# Designing a minibinder for a Mucilaginibacter DUF3859 protein

The binder covered a surface of strands and loops on a DUF3859 domain-containing protein from Mucilaginibacter. Its third helix lay across a largely nonpolar patch, and a short strand near its C-terminus paired with a target strand. Every structure and outcome here was computed, and none was measured in a laboratory.

Target sequence: MIKPLSLGVIAFLLLINLRTNAQQTVVHTFEIAEISYGIYTSKTVAKEPMAGSPTGYHNVTDTSVLVKRTQRIPAKLGIQFGAEYKVSADGNSTVPVEVEWVLPAVYDPAKGTTNTSLKYPLAIPANMVNNSSYTLEKKSEVLKGNWVLNIYHDSKIVYSKKFVLY

The starting binder, 90 residues long: GIDELIAEIEKLMEEIKTASPKERKKYLKKIKKLLKKIKSNKDDSSEVQIKKAEVKAETALFLKNHAPKSEAKEVLRLLQSDKHSFSWKD

A model of the two together, with the target as the first chain:
Amino acid sequence: MIKPLSLGVIAFLLLINLRTNAQQTVVHTFEIAEISYGIYTSKTVAKEPMAGSPTGYHNVTDTSVLVKRTQRIPAKLGIQFGAEYKVSADGNSTVPVEVEWVLPAVYDPAKGTTNTSLKYPLAIPANMVNNSSYTLEKKSEVLKGNWVLNIYHDSKIVYSKKFVLY
Amino acid sequence: GIDELIAEIEKLMEEIKTASPKERKKYLKKIKKLLKKIKSNKDDSSEVQIKKAEVKAETALFLKNHAPKSEAKEVLRLLQSDKHSFSWKD
């Protein structure tokens, strides 16, 4: 006579398979894929007012073009570096993220030596190329050392890239 | 405030889906003006910054799907920032 336990194991395995399939279907809706990284060039096409910026303005630029694929960046005024990526997501969706640049430690007479973390919200449209980059526009930004680009989704890192400015 | 501006942009995007090319160009000019008002909003709160990011991405995706690149270029330029850009790379 077959034991009743065998029926319970079969039912349990079937329930696991159903939940596993449903979870896999839901979970595969978001991926971030690096396209390139390194040094880019772009052209400024306008300056527009920007409250809170050091100059009161920001540069509006054309599409960035990859110059060199490298994580080693010359620390000089005007250099632009970062990453290009795509998000694979369902349909016509946007993905909310937070972008962070972690700069090397900077001495401030009032605050001492501290690392700067520059965070800002961003939304990433699905299936479009996105470029997150930093341009050294002021001498105070020309900092040798480790610069880290982090992208967070739901408070978890989904992309991280380290650059060494020399 | 900003919610009313965003709602108006979304309404115009919906109208573009069935618009003639002449009407689409008119609506894109209106969206451009609304985006300029959003960019000039000086509220630095996290809530407003998130809403600005979301409408930029929504508009970029809409332009890719519903407007010729030649007509969308001026609006797409307003969506760019000093640390982030969108493009239609093939």

Each design was built on the best one so far, the baseline, and compared with it.

## The helices and the paired strand

The predicted effect of R to L at position 77 on binding was neutral. In helix 4, arginine had rested against target V45 and V60, while leucine reached only V45. The positive charge seemed dispensable, and the starting binder remained the baseline.

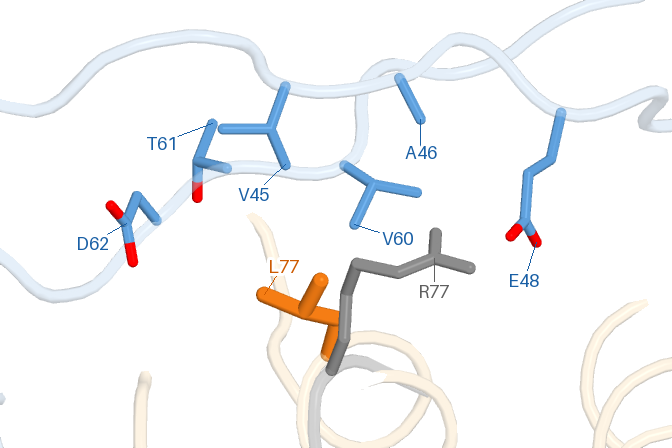
R to L at position 77 near target V45, E48 and V60, with the old side chain gray, the new one orange and target residues blue. Dashes in these pictures mark polar contacts in a single prediction; the text counts only contacts that most of the models share.

As a result of E to D at position 58 and K to G at position 64, predicted affinity was lost. Aspartate formed a hydrogen bond to target T94, which glutamate had only grazed. Glycine, however, gave up lysine's contact with target M128 and its hydrogen bond to the backbone of target N127. It may also have loosened helix 3, though the two replacements were not separated.

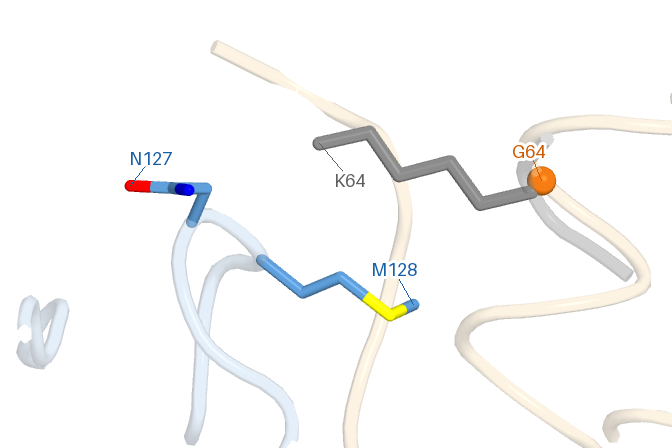
K to G at position 64, beside target N127 and M128.

What L to H at position 61 and H to L at position 84 did was sharply reduce predicted binding. No reliable binding arrangement emerged. Binder L61 had leaned on target N92 and S93. Binder H84 had fitted against target L122 and hydrogen-bonded to N130, S132 and the N131 backbone. A leucine side chain cannot make such bonds, but either replacement could have been responsible.

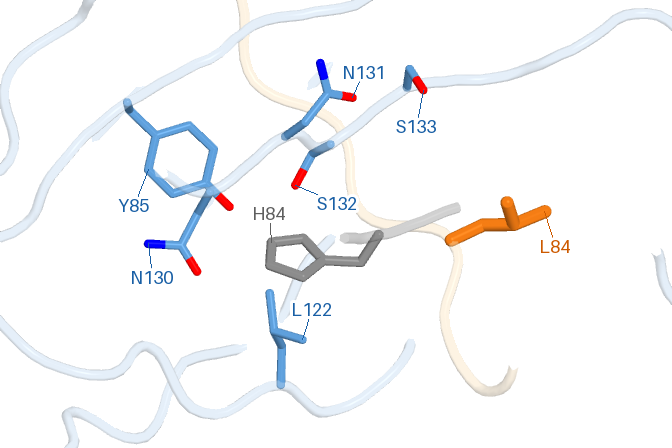
H to L at position 84, overlaid on the baseline pose among target L122, N130, N131 and S132.

The variant with K to Y at position 39 showed reduced predicted binding. Lysine in helix 2 had formed a salt bridge with target E48, whereas tyrosine merely brushed target M50 and A51. Binder A60 also lost contact with target M128. A glancing aromatic contact was apparently a poor trade for a charge pair.

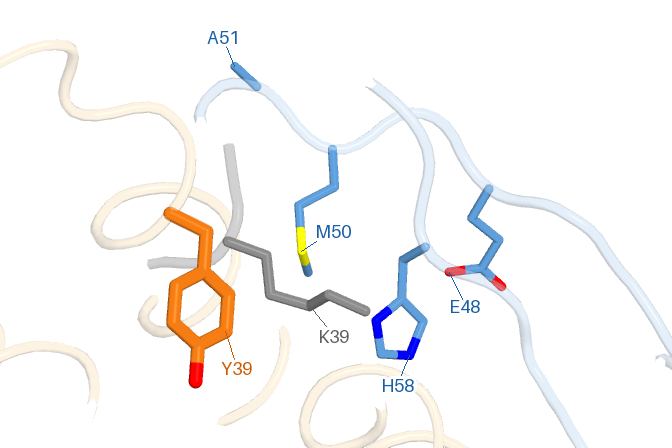
K to Y at position 39, with target E48, M50 and A51.

With A to V at position 57 and K to E at position 89, binding was expected to fall far below the baseline. The complex could not be placed with confidence. Binder A57 had sat against target T94 and A123, where branched valine might not fit. Binder K89 had touched target V129 and paired with target E84, so the charge reversal was also a suspect.

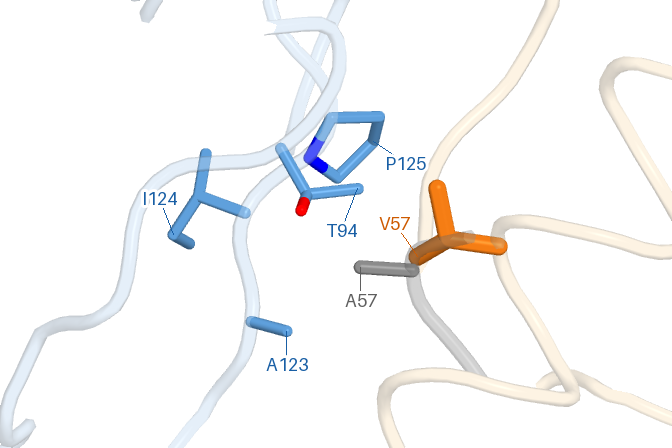
A to V at position 57, near target T94, A123 and P125.

The modelled effect of A to Y at position 53 and A to E at position 57 was detrimental. The alanines had held helix 3 close to target L122, T94 and A123. The binder now sat differently, with tyrosine finding no lasting partner and glutamate lying against target L118. The larger side chains may have prevented the original close approach.

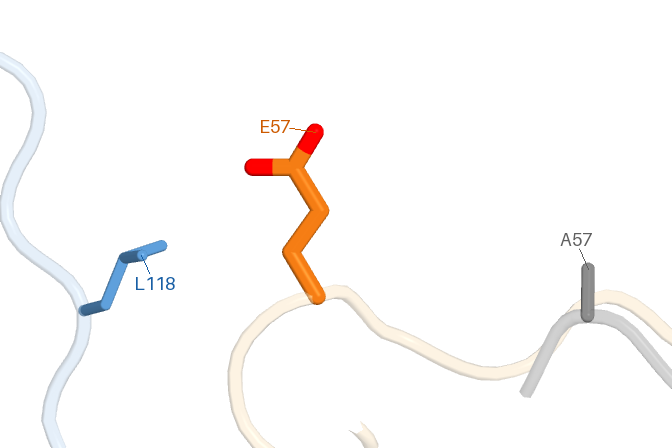
A to E at position 57 near target L118, with the old binder overlaid on the new pose.

## Around the target's M128 loop

As a result of L to F at position 76, predicted affinity was gained. Leucine had made no consistent target contact, but the phenyl ring reached from helix 4 to target M128. Methionine's flexible, sulfur-containing side chain suits an aromatic neighbor, which probably outweighed the lost contact between binder K83 and target Y134. This design became the baseline.

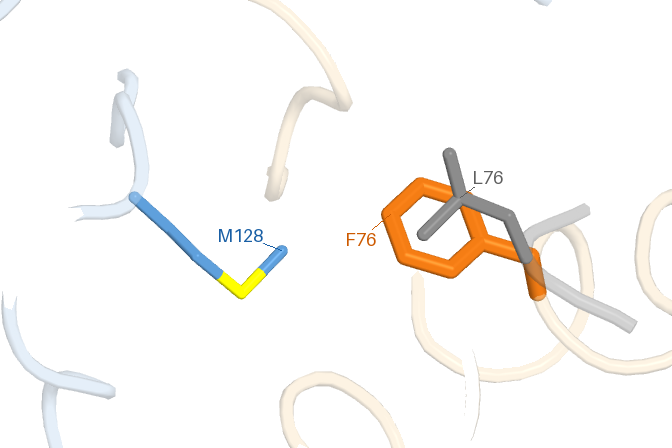
L to F at position 76, beside target M128.

What K to M at position 64 and S to D at position 87 did was reduce predicted binding. Methionine touched target M128 as lysine had. Aspartate kept the backbone hydrogen bond to target V129, but swapped its packing there for contact and a hydrogen bond with target T63. Binder K83 regained target Y134. These contacts did not clearly explain the decline.

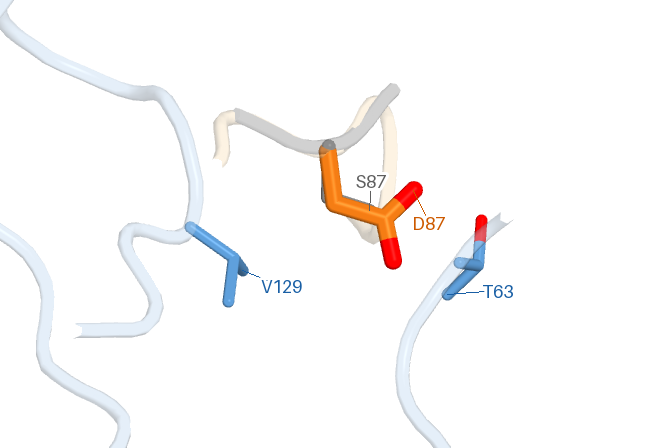
S to D at position 87, with target T63 and V129.

The variant with L to V at position 61 and K to E at position 83 showed greatly reduced predicted binding. The shorter valine kept target P125 but no longer reached N92 or S93. Glutamate preserved the backbone pairing with target S133 while losing lysine's contact with target Y120. Binder F86 picked up target N130, and binder S87 stopped packing against target V129. Lost coverage on both sides of the patch plausibly contributed.

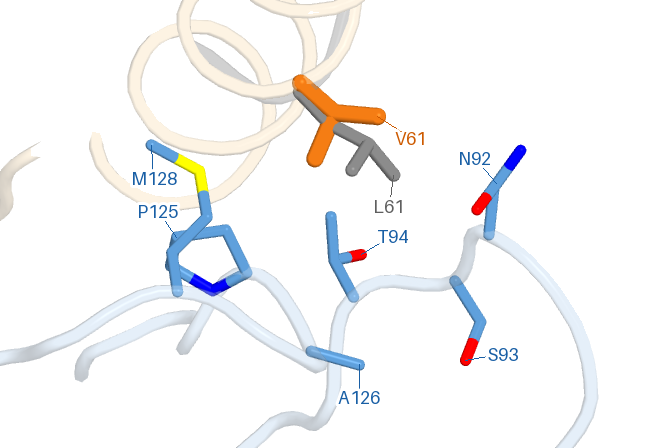
L to V at position 61, among target N92, S93 and P125.

## Helix 4 and its neighbors

With R to L at position 77 tried again, now alongside F76, binding was expected to stay level. Leucine kept arginine's contacts with target V45 and V60 but could not make its salt bridge to target D62. Elsewhere, binder K83 gained target Y134 and binder L61 lost target P125. The charge again seemed optional, and the baseline was retained.

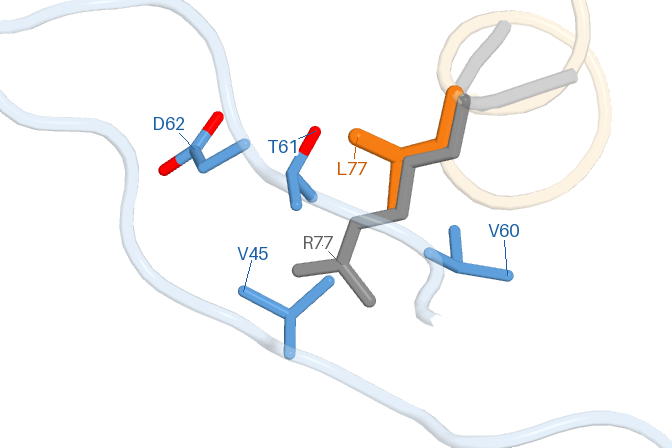
R to L at position 77, with target V45, V60 and D62.

The computed effect of A to W at position 53 and F to Q at position 86 was strongly detrimental. No dependable pose was found. Tryptophan put a bulky ring where alanine had met target L122, and glutamine removed the ring that had covered target P125. Crowding, loss of nonpolar contact or both could have been the cause.

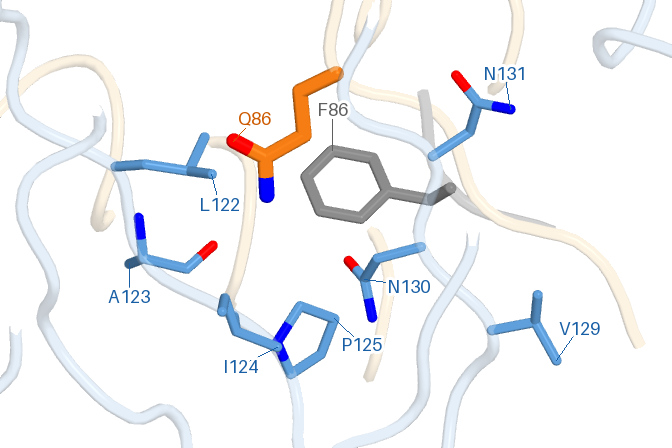
F to Q at position 86, overlaid on the baseline pose near target L122, P125 and N130.

As a result of L to E at position 78 and D to S at position 90, much predicted affinity was lost. The binder's placement became uncertain. Binder L78 had only skimmed target E48 and H58, and binder D90 had been similarly marginal at target K86 and V129. Such light contacts explained little, although a new acid near target E48 might have been repelled.

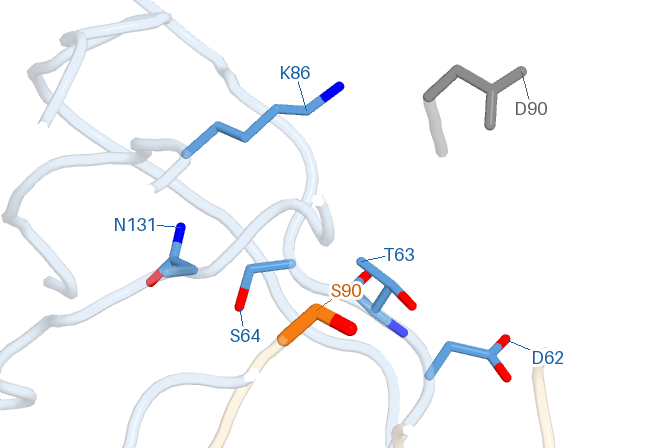
D to S at position 90, overlaid on the baseline pose near target T63 and K86.

What E to G at position 74 did was leave predicted binding about as it was. Neither side chain engaged the target consistently, which probably accounted for the tolerance. Binder K83 gained target Y134 while binder L61 lost target P125. The replacement was not carried forward.

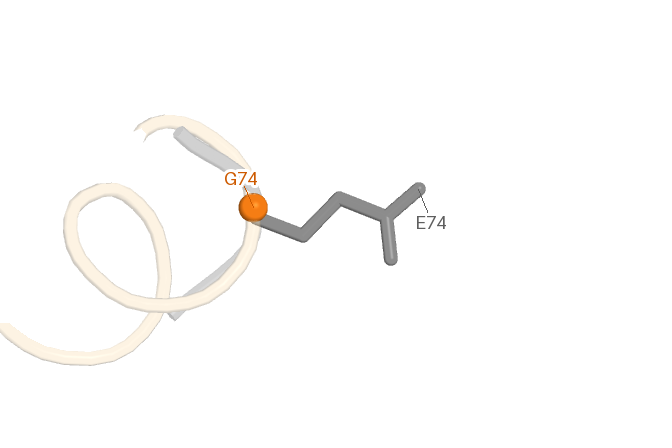
E to G at position 74, with no target residue close enough to be drawn.

## The binder's tail and helix 3

The variant with E to Q at position 10 and S to I at position 87 showed improved predicted binding. Position 10 had no regular target partner before or after. Isoleucine kept the backbone bond and packing with target V129 and extended to target N130 and N131. Binder R77 switched its salt bridge from target D62 to E48, binder K83 regained target Y134, and binder D82 was no longer close to the like-charged target E137. Isoleucine's added nonpolar surface was the likelier cause, though it was not tested alone. Both replacements entered the baseline.

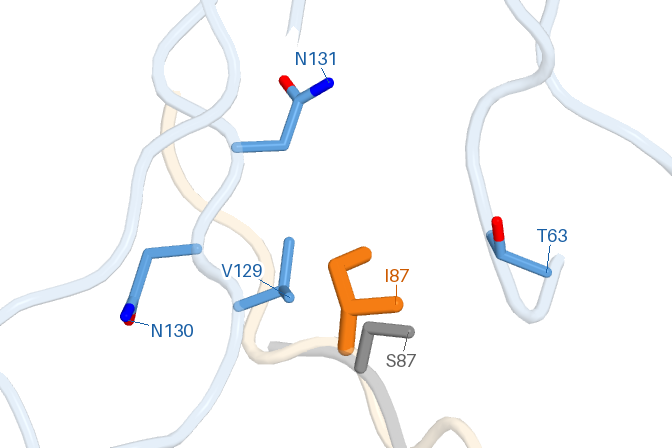
S to I at position 87, with target V129, N130 and N131.

With A to L at position 57, binding was expected to drop steeply. No trustworthy pose remained. This replacement came alone, so it gave the clearest evidence that the space against target T94 and A123 suited a small side chain. Even a nonpolar one was apparently too large at leucine's size.

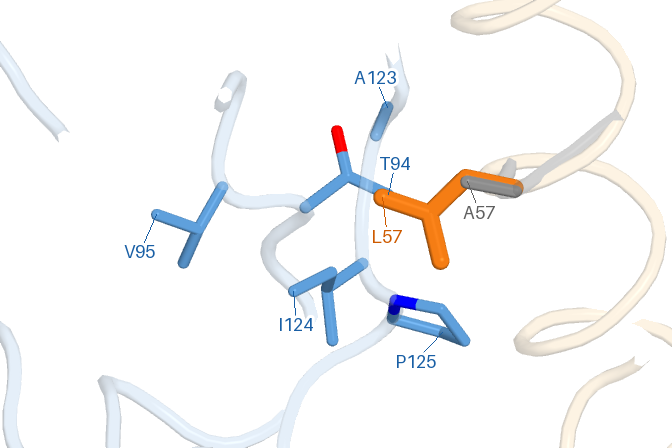
A to L at position 57, overlaid on the baseline pose near target T94 and A123.

The predicted effect of A to Q at position 57 and K to P at position 64 was severely detrimental. Again the binder could not be positioned reliably. Glutamine added bulk against target T94 and A123. Proline removed the lysine that had touched target M128 and, lacking a backbone amide hydrogen, may have distorted helix 3. Their shares of the loss were unknown.

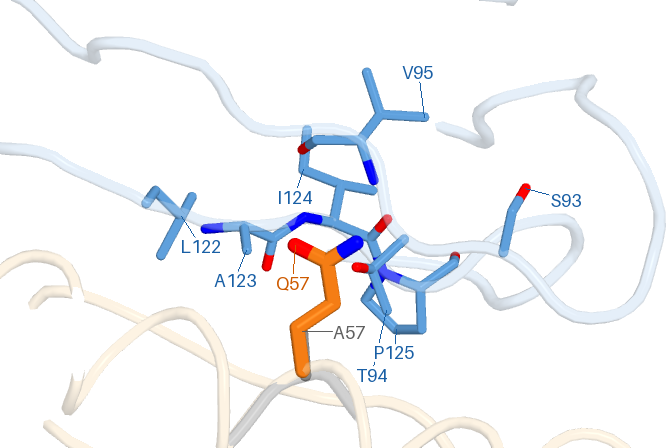
A to Q at position 57, overlaid on the baseline pose near target T94, A123 and P125.

As a result of K to Y at position 64 and K to E at position 89, predicted affinity was gained. Tyrosine took over lysine's contact with target M128, offering it another aromatic ring. Glutamate stayed against target V129 and formed a salt bridge with target K86. Binder L61 gained target M128 as binder A60 lost it. Either replacement could have helped, and both joined the baseline. This also pointed to V57 as the likelier problem in the earlier design containing E89.

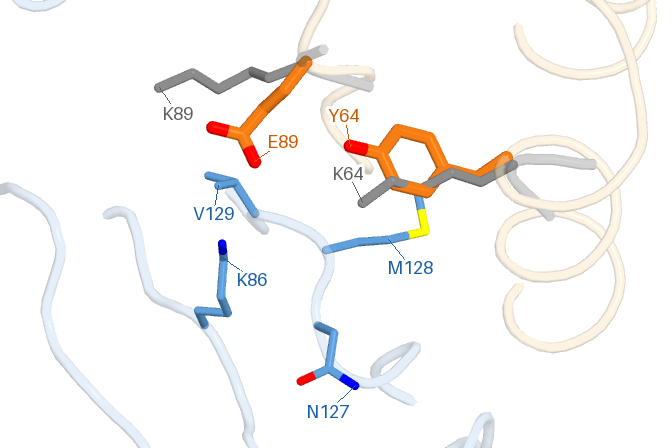
K to Y at position 64 and K to E at position 89, with target K86, M128 and V129.

What Y to W at position 64 and S to H at position 85 did was leave predicted binding essentially unchanged. Tryptophan kept target M128 and added target N127. Histidine preserved the backbone pairing with target N131, lay along target T61, D62 and T63, and hydrogen-bonded to target T61 and S64. Binder R77 also gained target V45. The extra contacts brought no evident benefit, perhaps because the polar ones merely replaced bonds to water, and the baseline stood.

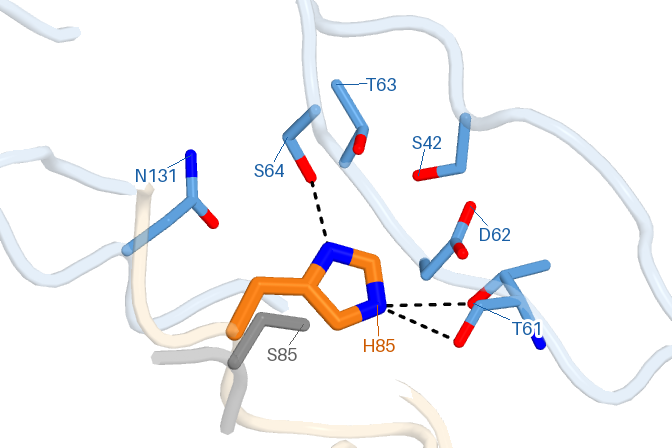
S to H at position 85, with target T61, D62, T63, S64 and N131.

## The interface as a whole

The best design carried Q10, Y64, F76, I87 and E89. Its predicted binding was far better than that of the start, and its interface was modelled with confidence.

Final sequence: GIDELIAEIQKLMEEIKTASPKERKKYLKKIKKLLKKIKSNKDDSSEVQIKKAEVKAETALFLYNHAPKSEAKEVFRLLQSDKHSFIWED

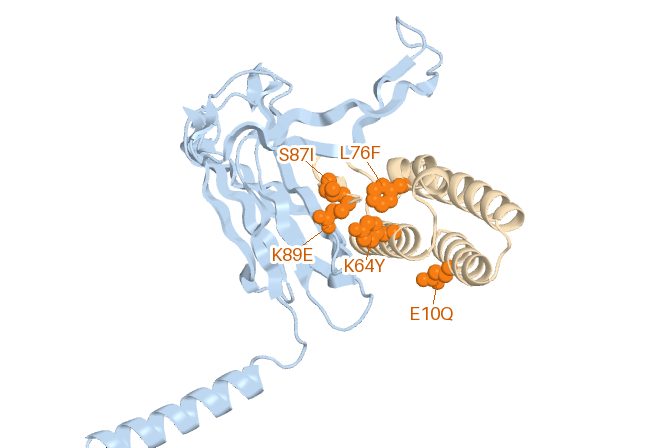
The final complex, with the target pale blue, the binder pale orange and the side chains that differ from the start as orange spheres.

The predictions favored a close-lying helix 3, with binder A57 against target T94 and A123, binder A53 against target L122, and binder L61 spanning target N92, S93, P125 and M128. They favored aromatic rings around target M128, from phenylalanine at 76 and, less certainly, tyrosine or tryptophan at 64.

They also favored keeping the backbone pairing of binder positions 83, 85 and 87 with target S133, N131 and V129. Along that stretch, the best design had lysine at 83 against target Y120, hydrogen-bonding histidine at 84, phenylalanine at 86 over target P125 and isoleucine at 87, although none was tested in isolation. At the edges, lysine at 39 was preferred to tyrosine, and glutamate at 89 complemented target K86. Positions 74 and 77 tolerated the replacements tried.

The clearest thing to avoid was added bulk at position 57. Paired replacements also cautioned against large rings at 53, glycine or proline at 64, a shorter or polar side chain at 61, and an acid at 78 or 83.